Mutating a nanobody against canine interleukin-1 alpha

The target was interleukin-1 alpha, an inflammatory cytokine, from the dog: SVAYNFHNNEKYNYIRIIKSQFILNDNLNQSIVRQTGGNYLMTAALQNLDDAVKFDMGAYTSEDSKLPVTLRISKTRLFVSAQNEDEPVLLKEMPETPKTIRDETNLLFFWERHGSKHYFKSVAQPKLFIATQERKLVHMARGQPSITDFRLLETQP

The starting binder was a 115-residue nanobody: QLQLVESGGGLVQAGGSMRLSCAASRNIKYFIMGWHRQAPGKQRELVAKIDGTITDYADSVKGRFTISRDNTKNTVYLQMNSLKVEDTAVYYCAAESELSGRDYWGQGTQVTVSS

Folding the sequences together gives this model.
């Protein structure tokens, strides 16, 4: 892909975790689960939300009014990493939460909210969003036929 | 974006063979790949598809055509043997995303079978 044609000189500095241990459900009420033994995420219709992946959202500074965030699996060092269109997101292990991101912008998503709907737009490739489909790997897509709107469900610690 | 470029078409005598190639611009691992064809005045029809290692063929070409893929070259092939005049058509490479369901199409390559 050539979606990222120019080196991005913008520097993203870590601020803090702004949400912790939350669940993402798509508009088919599927939750995100981790594929056993792999670096991939899938969707599943769960009867018990304790089985859903919980995320921590880390906020970063930006030179504009957008809010770049990381999505890390709670209590791990695994971060959701954007990939090309029609490719699954990957879980990338980092030694620690990056304090500054300049080149590895695949870890950053602009968190956009429209009413109760939440979207995660890739900073590296801004036409792409974190997306789901029924019982498929979580992947990157522009929109339909993939589902890009999520509900954010906070859990009790 | 996934781009698909067909090659290998042309003129061939009936009974002959021809191999079409479809070069993809990216990894095709998450795609169902296929060949369609459209003869003059007819609707476009599926000829062959490949989903991983599983292949499927239109009845009119079964036993004569073989679809295959080369993972190292991101290329899909259609080997066409025992060609008939009725195989004359524009052949299109197609890809369907297994994750999104989105379709991608090539521009097509002409195959003409002469008697």

Residues are numbered sequentially along each chain, without an antibody numbering scheme. Every structure and outcome here was computed, and nothing was measured in the lab.

The site lay mostly on the target's loops. It included an acidic run, E85, D86 and E87, beside a less polar patch formed by P88, L137 and the strand residue H139. The nanobody met it with two of its binding loops, CDR1 and CDR3. In each round, a script mutated the best design so far, called the parent, and the result was compared with that parent.

Round 1 made S97E, S100T, G101L and Y104K in CDR3. The binder's S97, S100 and Y104 had each hydrogen bonded to target D86, while G101 grazed target P145. The mutant was far less likely to bind, by the model, and had no reliable placement. Disturbing three hydroxyls around one carboxylate, and adding a negative charge beside it, probably contributed.

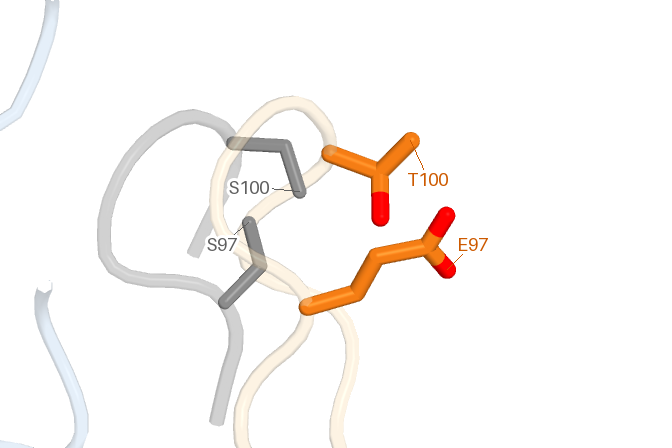
S100T and S97E, with old side chains in gray and new ones in orange; target residues, blue in these close-ups, are too distant to appear here. These views use one predicted model apiece and draw its polar contacts as dashes; the discussion ignores those that don't recur across predictions.

Round 2 made L99E. This CDR3 leucine had rested against target E87, P88, L137 and H139. The design was predicted to bind much more weakly, and its pose was uncertain. A glutamate there would presumably have to shed water to enter a partly nonpolar patch, only to face the like charge of target E87.

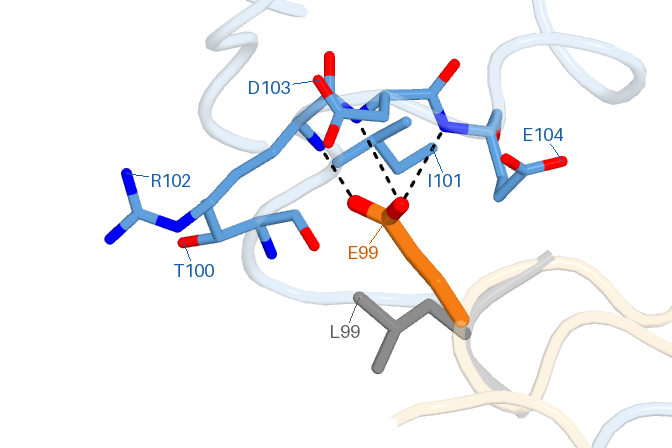
L99E, with target residues T100 through E104.

Round 3 combined R26H, S97K, S100Y and R102N. The binder's R26 and R102 had formed salt bridges with target E87 and E85, respectively, and both serines had bonded to target D86. The model rated binding far less likely and offered no trustworthy complex. Losing so many partners for the acidic run was a plausible cause, though no single mutation could be blamed.

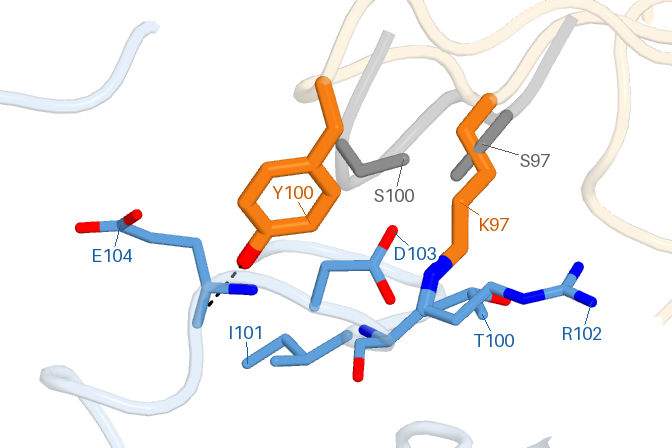
S100Y and S97K, with target residues T100 through E104.

Round 4 tried Y30W, S97G, L99W and S100Y. Y30, in CDR1, had leaned on target P88, L99 had covered the less polar patch, and the serines had held target D86. Predicted binding was much weaker, with no dependable contacts to inspect. Two bulky rings in CDR3 may have crowded the interface, while glycine offered no hydroxyl.

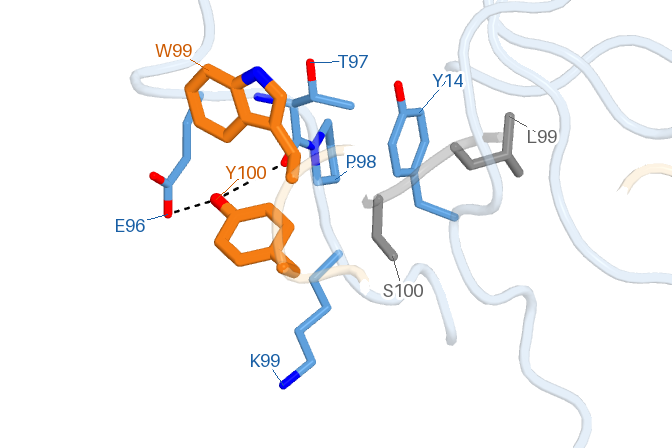
S100Y and L99W, with target Y14 and E96 through K99.

Round 5 made F31Y, adding a hydroxyl to a CDR1 ring that lay against target D86. This design was far less likely to bind, by the model. It had no settled pose, and the parent's contacts did not explain so large an effect.

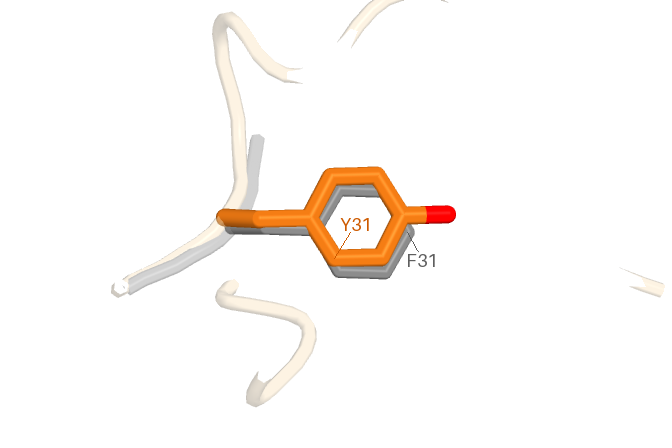
F31Y, with no target residue near enough to draw.

Round 6 made I54D in CDR2, where the isoleucine had no lasting contact with the target. The mutant was predicted to bind about as well as the parent and was not kept. The aspartate found no steady partner either, which probably explained the indifference. Elsewhere, binder Q1, R26 and Y104 gained packing against target R142, N84 and D86, respectively, to no evident benefit.

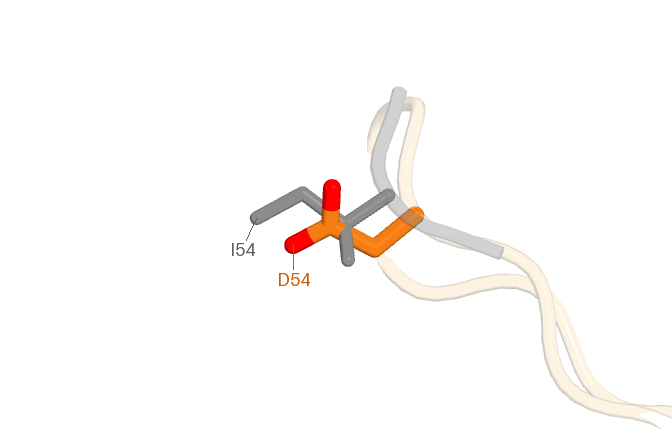
I54D, with no target residue near enough to draw.

Round 7 brought together Y30V, F31N, S97Y and L99N. Y30 had touched target P88, F31 and S97 had met target D86, and L99 had sat on the patch around target L137. The design was predicted to bind much more weakly and could not be placed with confidence. Shrinking two rings and making the leucine polar may have removed too much packing surface.

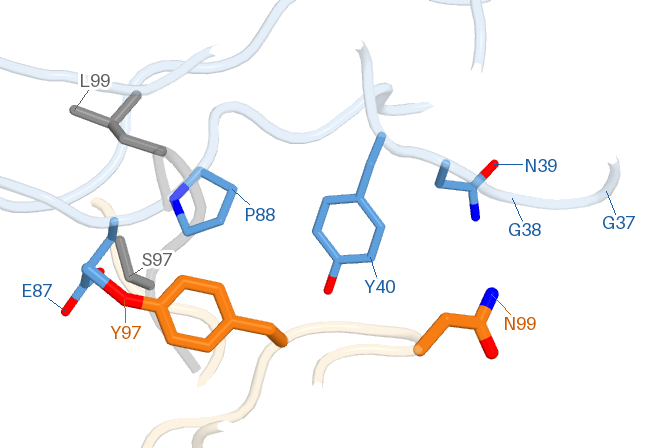
L99N and S97Y, with target G37 through Y40, E87 and P88.

Round 8 made Y30W alone, replacing the tyrosine that lay on target P88. The mutant was predicted to bind more tightly and became the parent. Tryptophan kept that contact and also reached target Y40 and L137, so its broader ring likely covered more of the nonpolar surface. In round 4, the accompanying mutations had apparently masked this benefit.

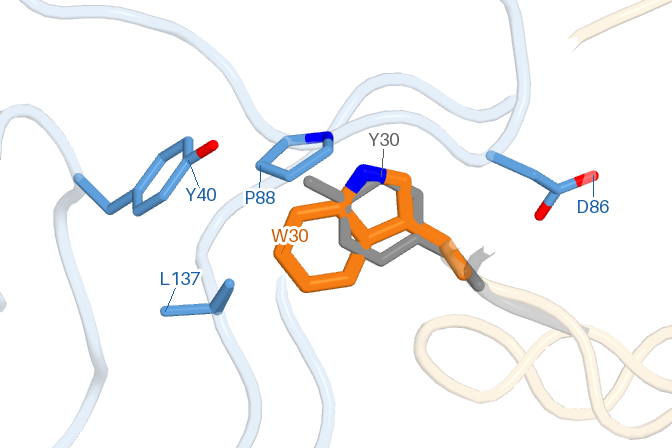
Y30W, with target Y40, D86, P88 and L137.

Round 9 made W30F, changing the ring that now spanned target Y40, P88 and L137. The design was predicted to bind more weakly. Phenylalanine touched the same three residues, but binder L99 lost its contact with target L137. Since tryptophan had outdone both tyrosine and phenylalanine, ring area seemed to matter here.

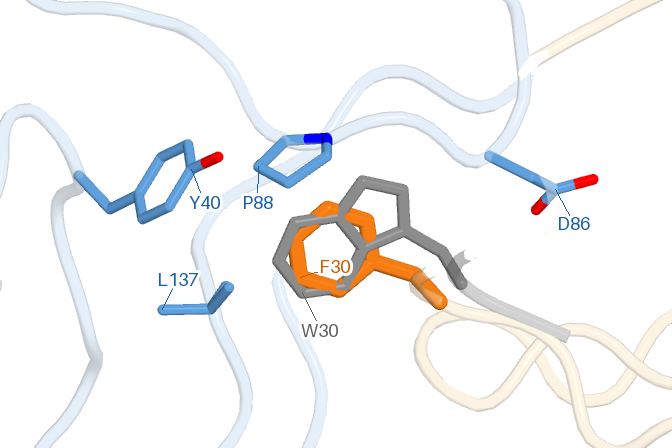
W30F, with target Y40, D86, P88 and L137.

Round 10 made S100N, exchanging a hydroxyl bonded to target D86 for an amide. Binding was less likely, by the model. The nanobody adopted a different pose, in which the asparagine only brushed target T100. Asparagine can donate hydrogen bonds too, so the original site probably depended on serine's size and geometry.

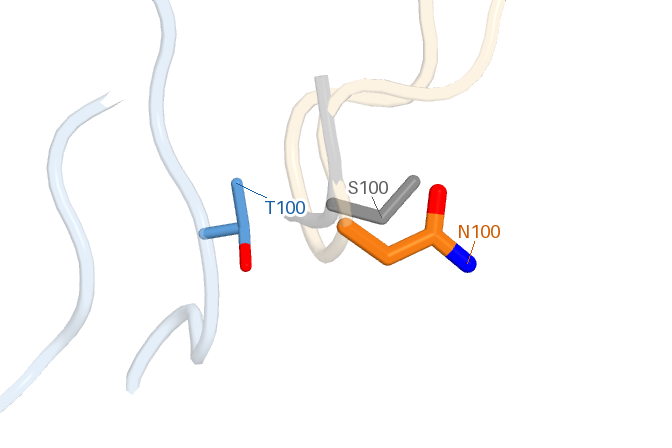
S100N, with target T100.

Round 11 combined W30N, S97H, L99N and R102W. W30 and L99 had shared target P88 and L137, S97 had bonded to target D86, and binder R102 had paired with target E85. The model predicted much weaker binding and found no convincing arrangement. The likely cost was giving up nonpolar packing and polar partners together.

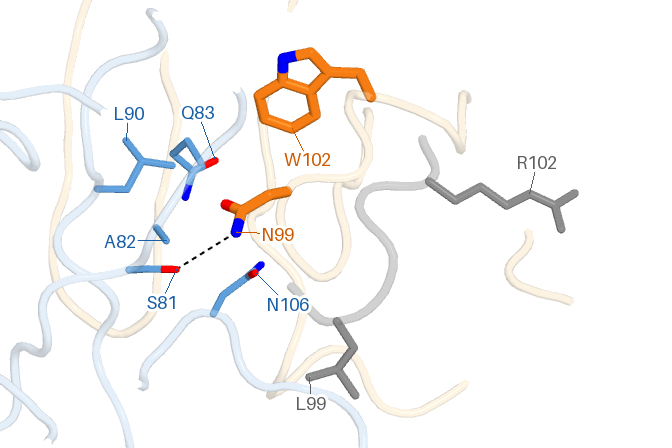
L99N and R102W, with target S81, A82, Q83, L90 and N106.

Round 12 made E98D, S100H, R102Y and Y104K. In the parent, E98 had formed a backbone hydrogen bond to target K136, and the other three had engaged target E85 or D86. The mutant was far less likely to bind, by the model, and its position was unresolved. The new side chains presumably could not rebuild the network around the acidic run.

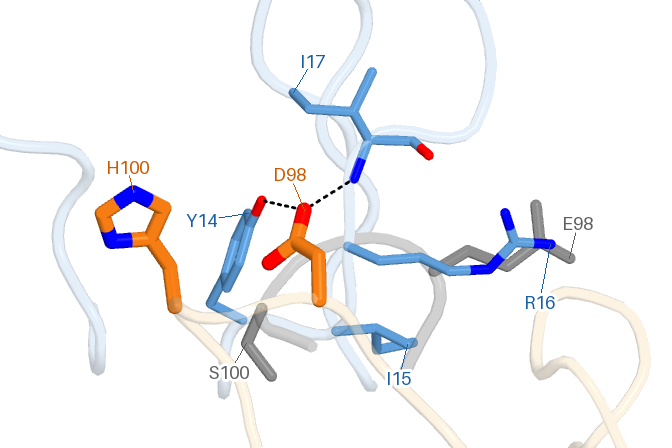
E98D and S100H, with target Y14 through I17.

Round 13 joined W30F to D51E, T53G and I54D. W30 had contacted target Y40, P88 and L137, while the three CDR2 residues had no stable partners on the target. The design was predicted to bind more weakly. Phenylalanine retained the three contacts and the new CDR2 residues added none. As round 9 suggested, the smaller ring could have accounted for the decline.

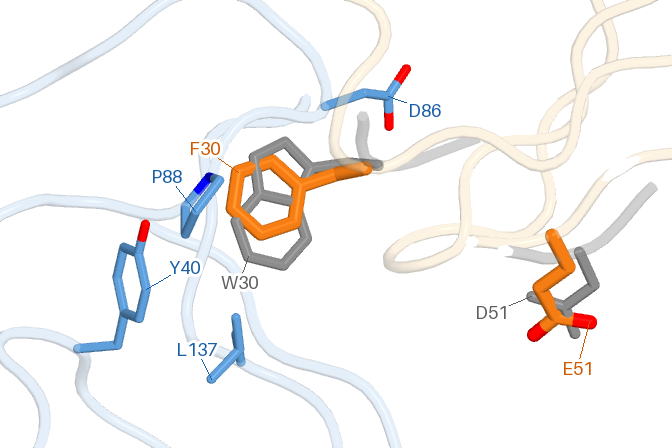
W30F and D51E, with target Y40, D86, P88 and L137.

Round 14 tried W30F, D51K, T53G and E98G. Of the old residues, only W30, on the nonpolar patch, and E98, with its backbone bond to target K136, had made steady contact. Predicted binding was much weaker, and no reliable pose emerged. The drop exceeded that of W30F alone, perhaps because glycine loosened CDR3 or the charge reversal at binder position 51 disturbed the loops.

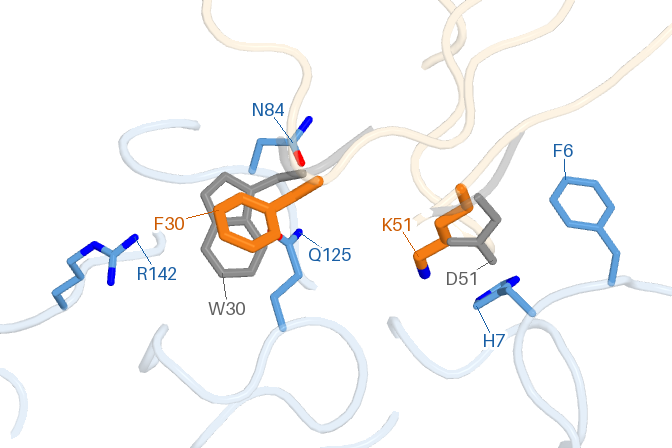
W30F and D51K, with target F6, H7, N84, Q125 and R142.

Round 15 made F31Y in the parent carrying W30, where the phenylalanine lay against target D86. The mutant was predicted to bind more tightly and became the parent. Tyrosine preserved the packing and added a hydrogen bond to target D86, although binder R26 lost its salt bridge to target E87 and its bond to the backbone of target E85. The new bond was the likely gain. The same mutation had fared very badly in round 5, when position 30 was tyrosine, so the neighboring tryptophan may have positioned CDR1 to accept it.

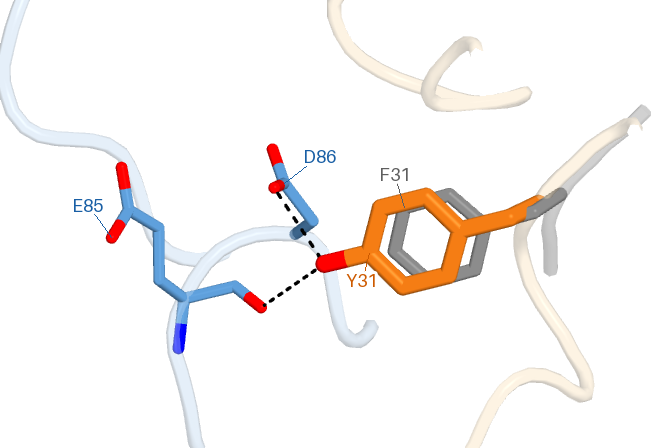
F31Y, with target E85 and D86.

Round 16 made S100H, replacing a serine that still bonded to target D86. Binding became far less likely, by the model, with no credible placement. Together with S100N, this suggested that larger side chains fit poorly here even when they could hydrogen bond.

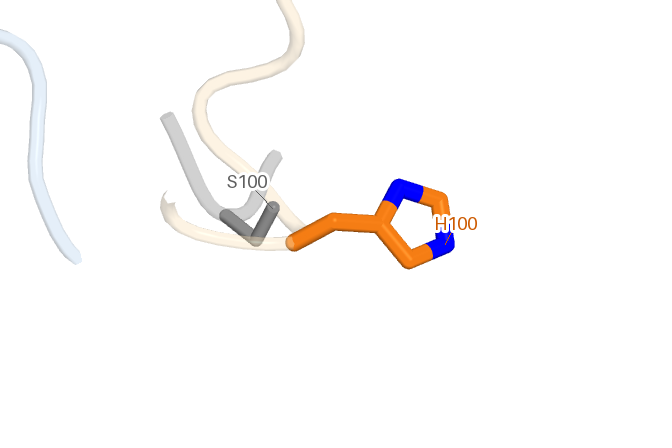
S100H, with no target residue near enough to draw.

Round 17 made E98L, at the residue whose backbone bonded to target K136. The design was predicted to bind much more weakly, and its pose was doubtful. Leucine has the same backbone groups, so the contacts offered no clear explanation.

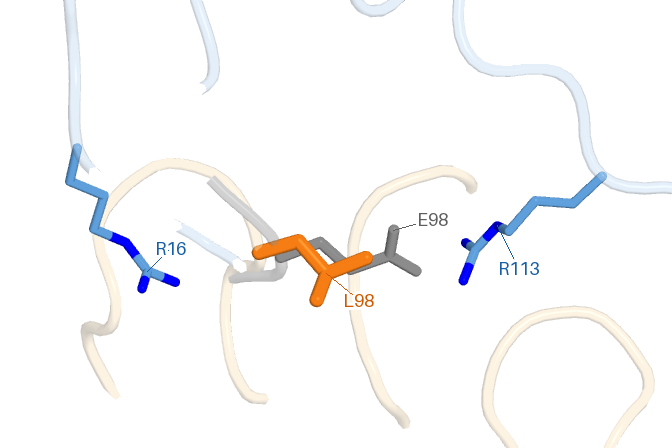
E98L, with target R16 and R113.

Round 18 combined D51E, T53D, E96L and E98L. Only E98 had made a steady contact, its backbone bond to target K136. The mutant was predicted to bind slightly more tightly and became the parent. L98 kept that bond, and the other three still had no lasting target contact. Because E98L alone had been so costly, one or more of its companions apparently compensated, possibly through loop shape or charge distribution. The contacts did not show how.

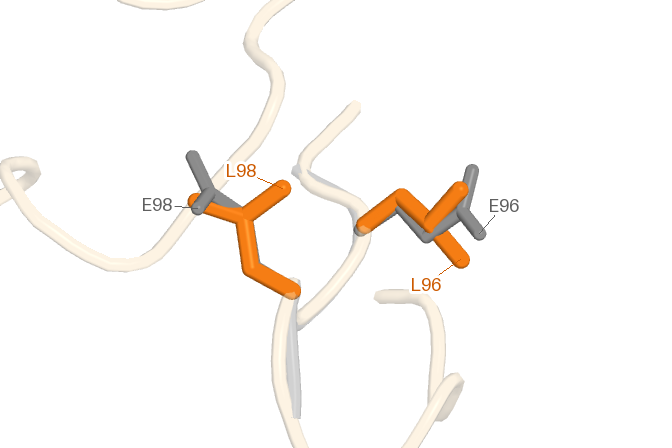
E98L and E96L, with no target residue near enough to draw.

Round 19 made K29V, L98Y, S100Q and R102V. K29 had skimmed target Y40, and the backbone of L98 had bonded to target K136. S100 had bonded to target D86 and, through its backbone, target Q133. Binder R102 had paired with target E85 and rested on target P145, near the like charge of target R142. The design was far less likely to bind, by the model, and had no dependable pose. Losing the serine and the salt bridge probably outweighed any relief from charge repulsion.

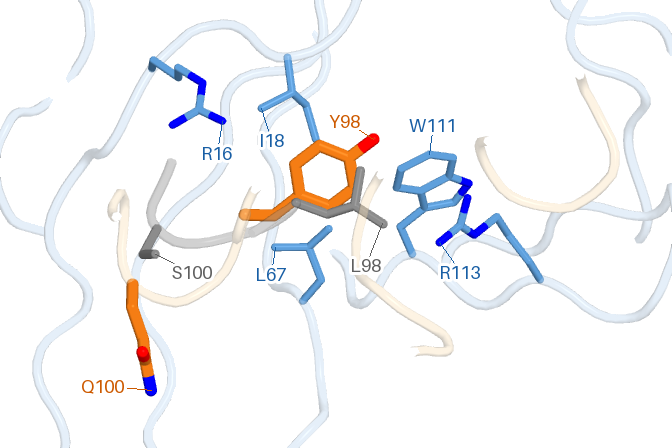
L98Y and S100Q, with target R16, I18, L67, W111 and R113.

The best design came from round 18 and carried Y30W, F31Y, D51E, T53D, E96L and E98L: QLQLVESGGGLVQAGGSMRLSCAASRNIKWYIMGWHRQAPGKQRELVAKIEGDITDYADSVKGRFTISRDNTKNTVYLQMNSLKVEDTAVYYCAALSLLSGRDYWGQGTQVTVSS

It was predicted to bind much more tightly than the starting nanobody, although the model was only moderately confident in the interface.

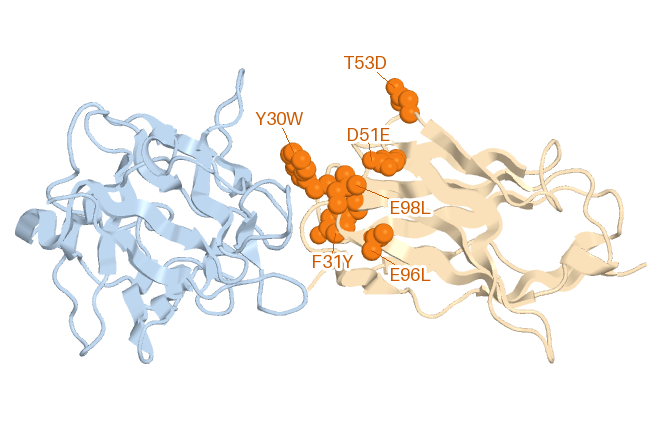
The final complex, with the target in pale blue, the binder in pale orange and side chains that differ from the start as orange spheres.

For this target, the predictions favored a binder that surrounded D86 with hydroxyls, supplied here by the nanobody's Y31, S97, S100 and Y104. Binder position 100 favored a small serine, and tyrosine at 31 helped only once W30 was present. Binder R102 and Y104 also engaged target E85, through a salt bridge and a hydrogen bond. The case for keeping S97, R102 and Y104 was less direct, since they were only ever mutated in groups.

The predictions also favored nonpolar cover for target Y40, P88 and L137, with a broad tryptophan at binder position 30 and a leucine at 99. Binder position 98 held target K136 through its backbone, yet tolerated leucine only alongside other mutations. The changes to avoid were a smaller ring at 30, a negative charge at 99, a larger side chain at 100, and replacing several partners of the acidic run at once.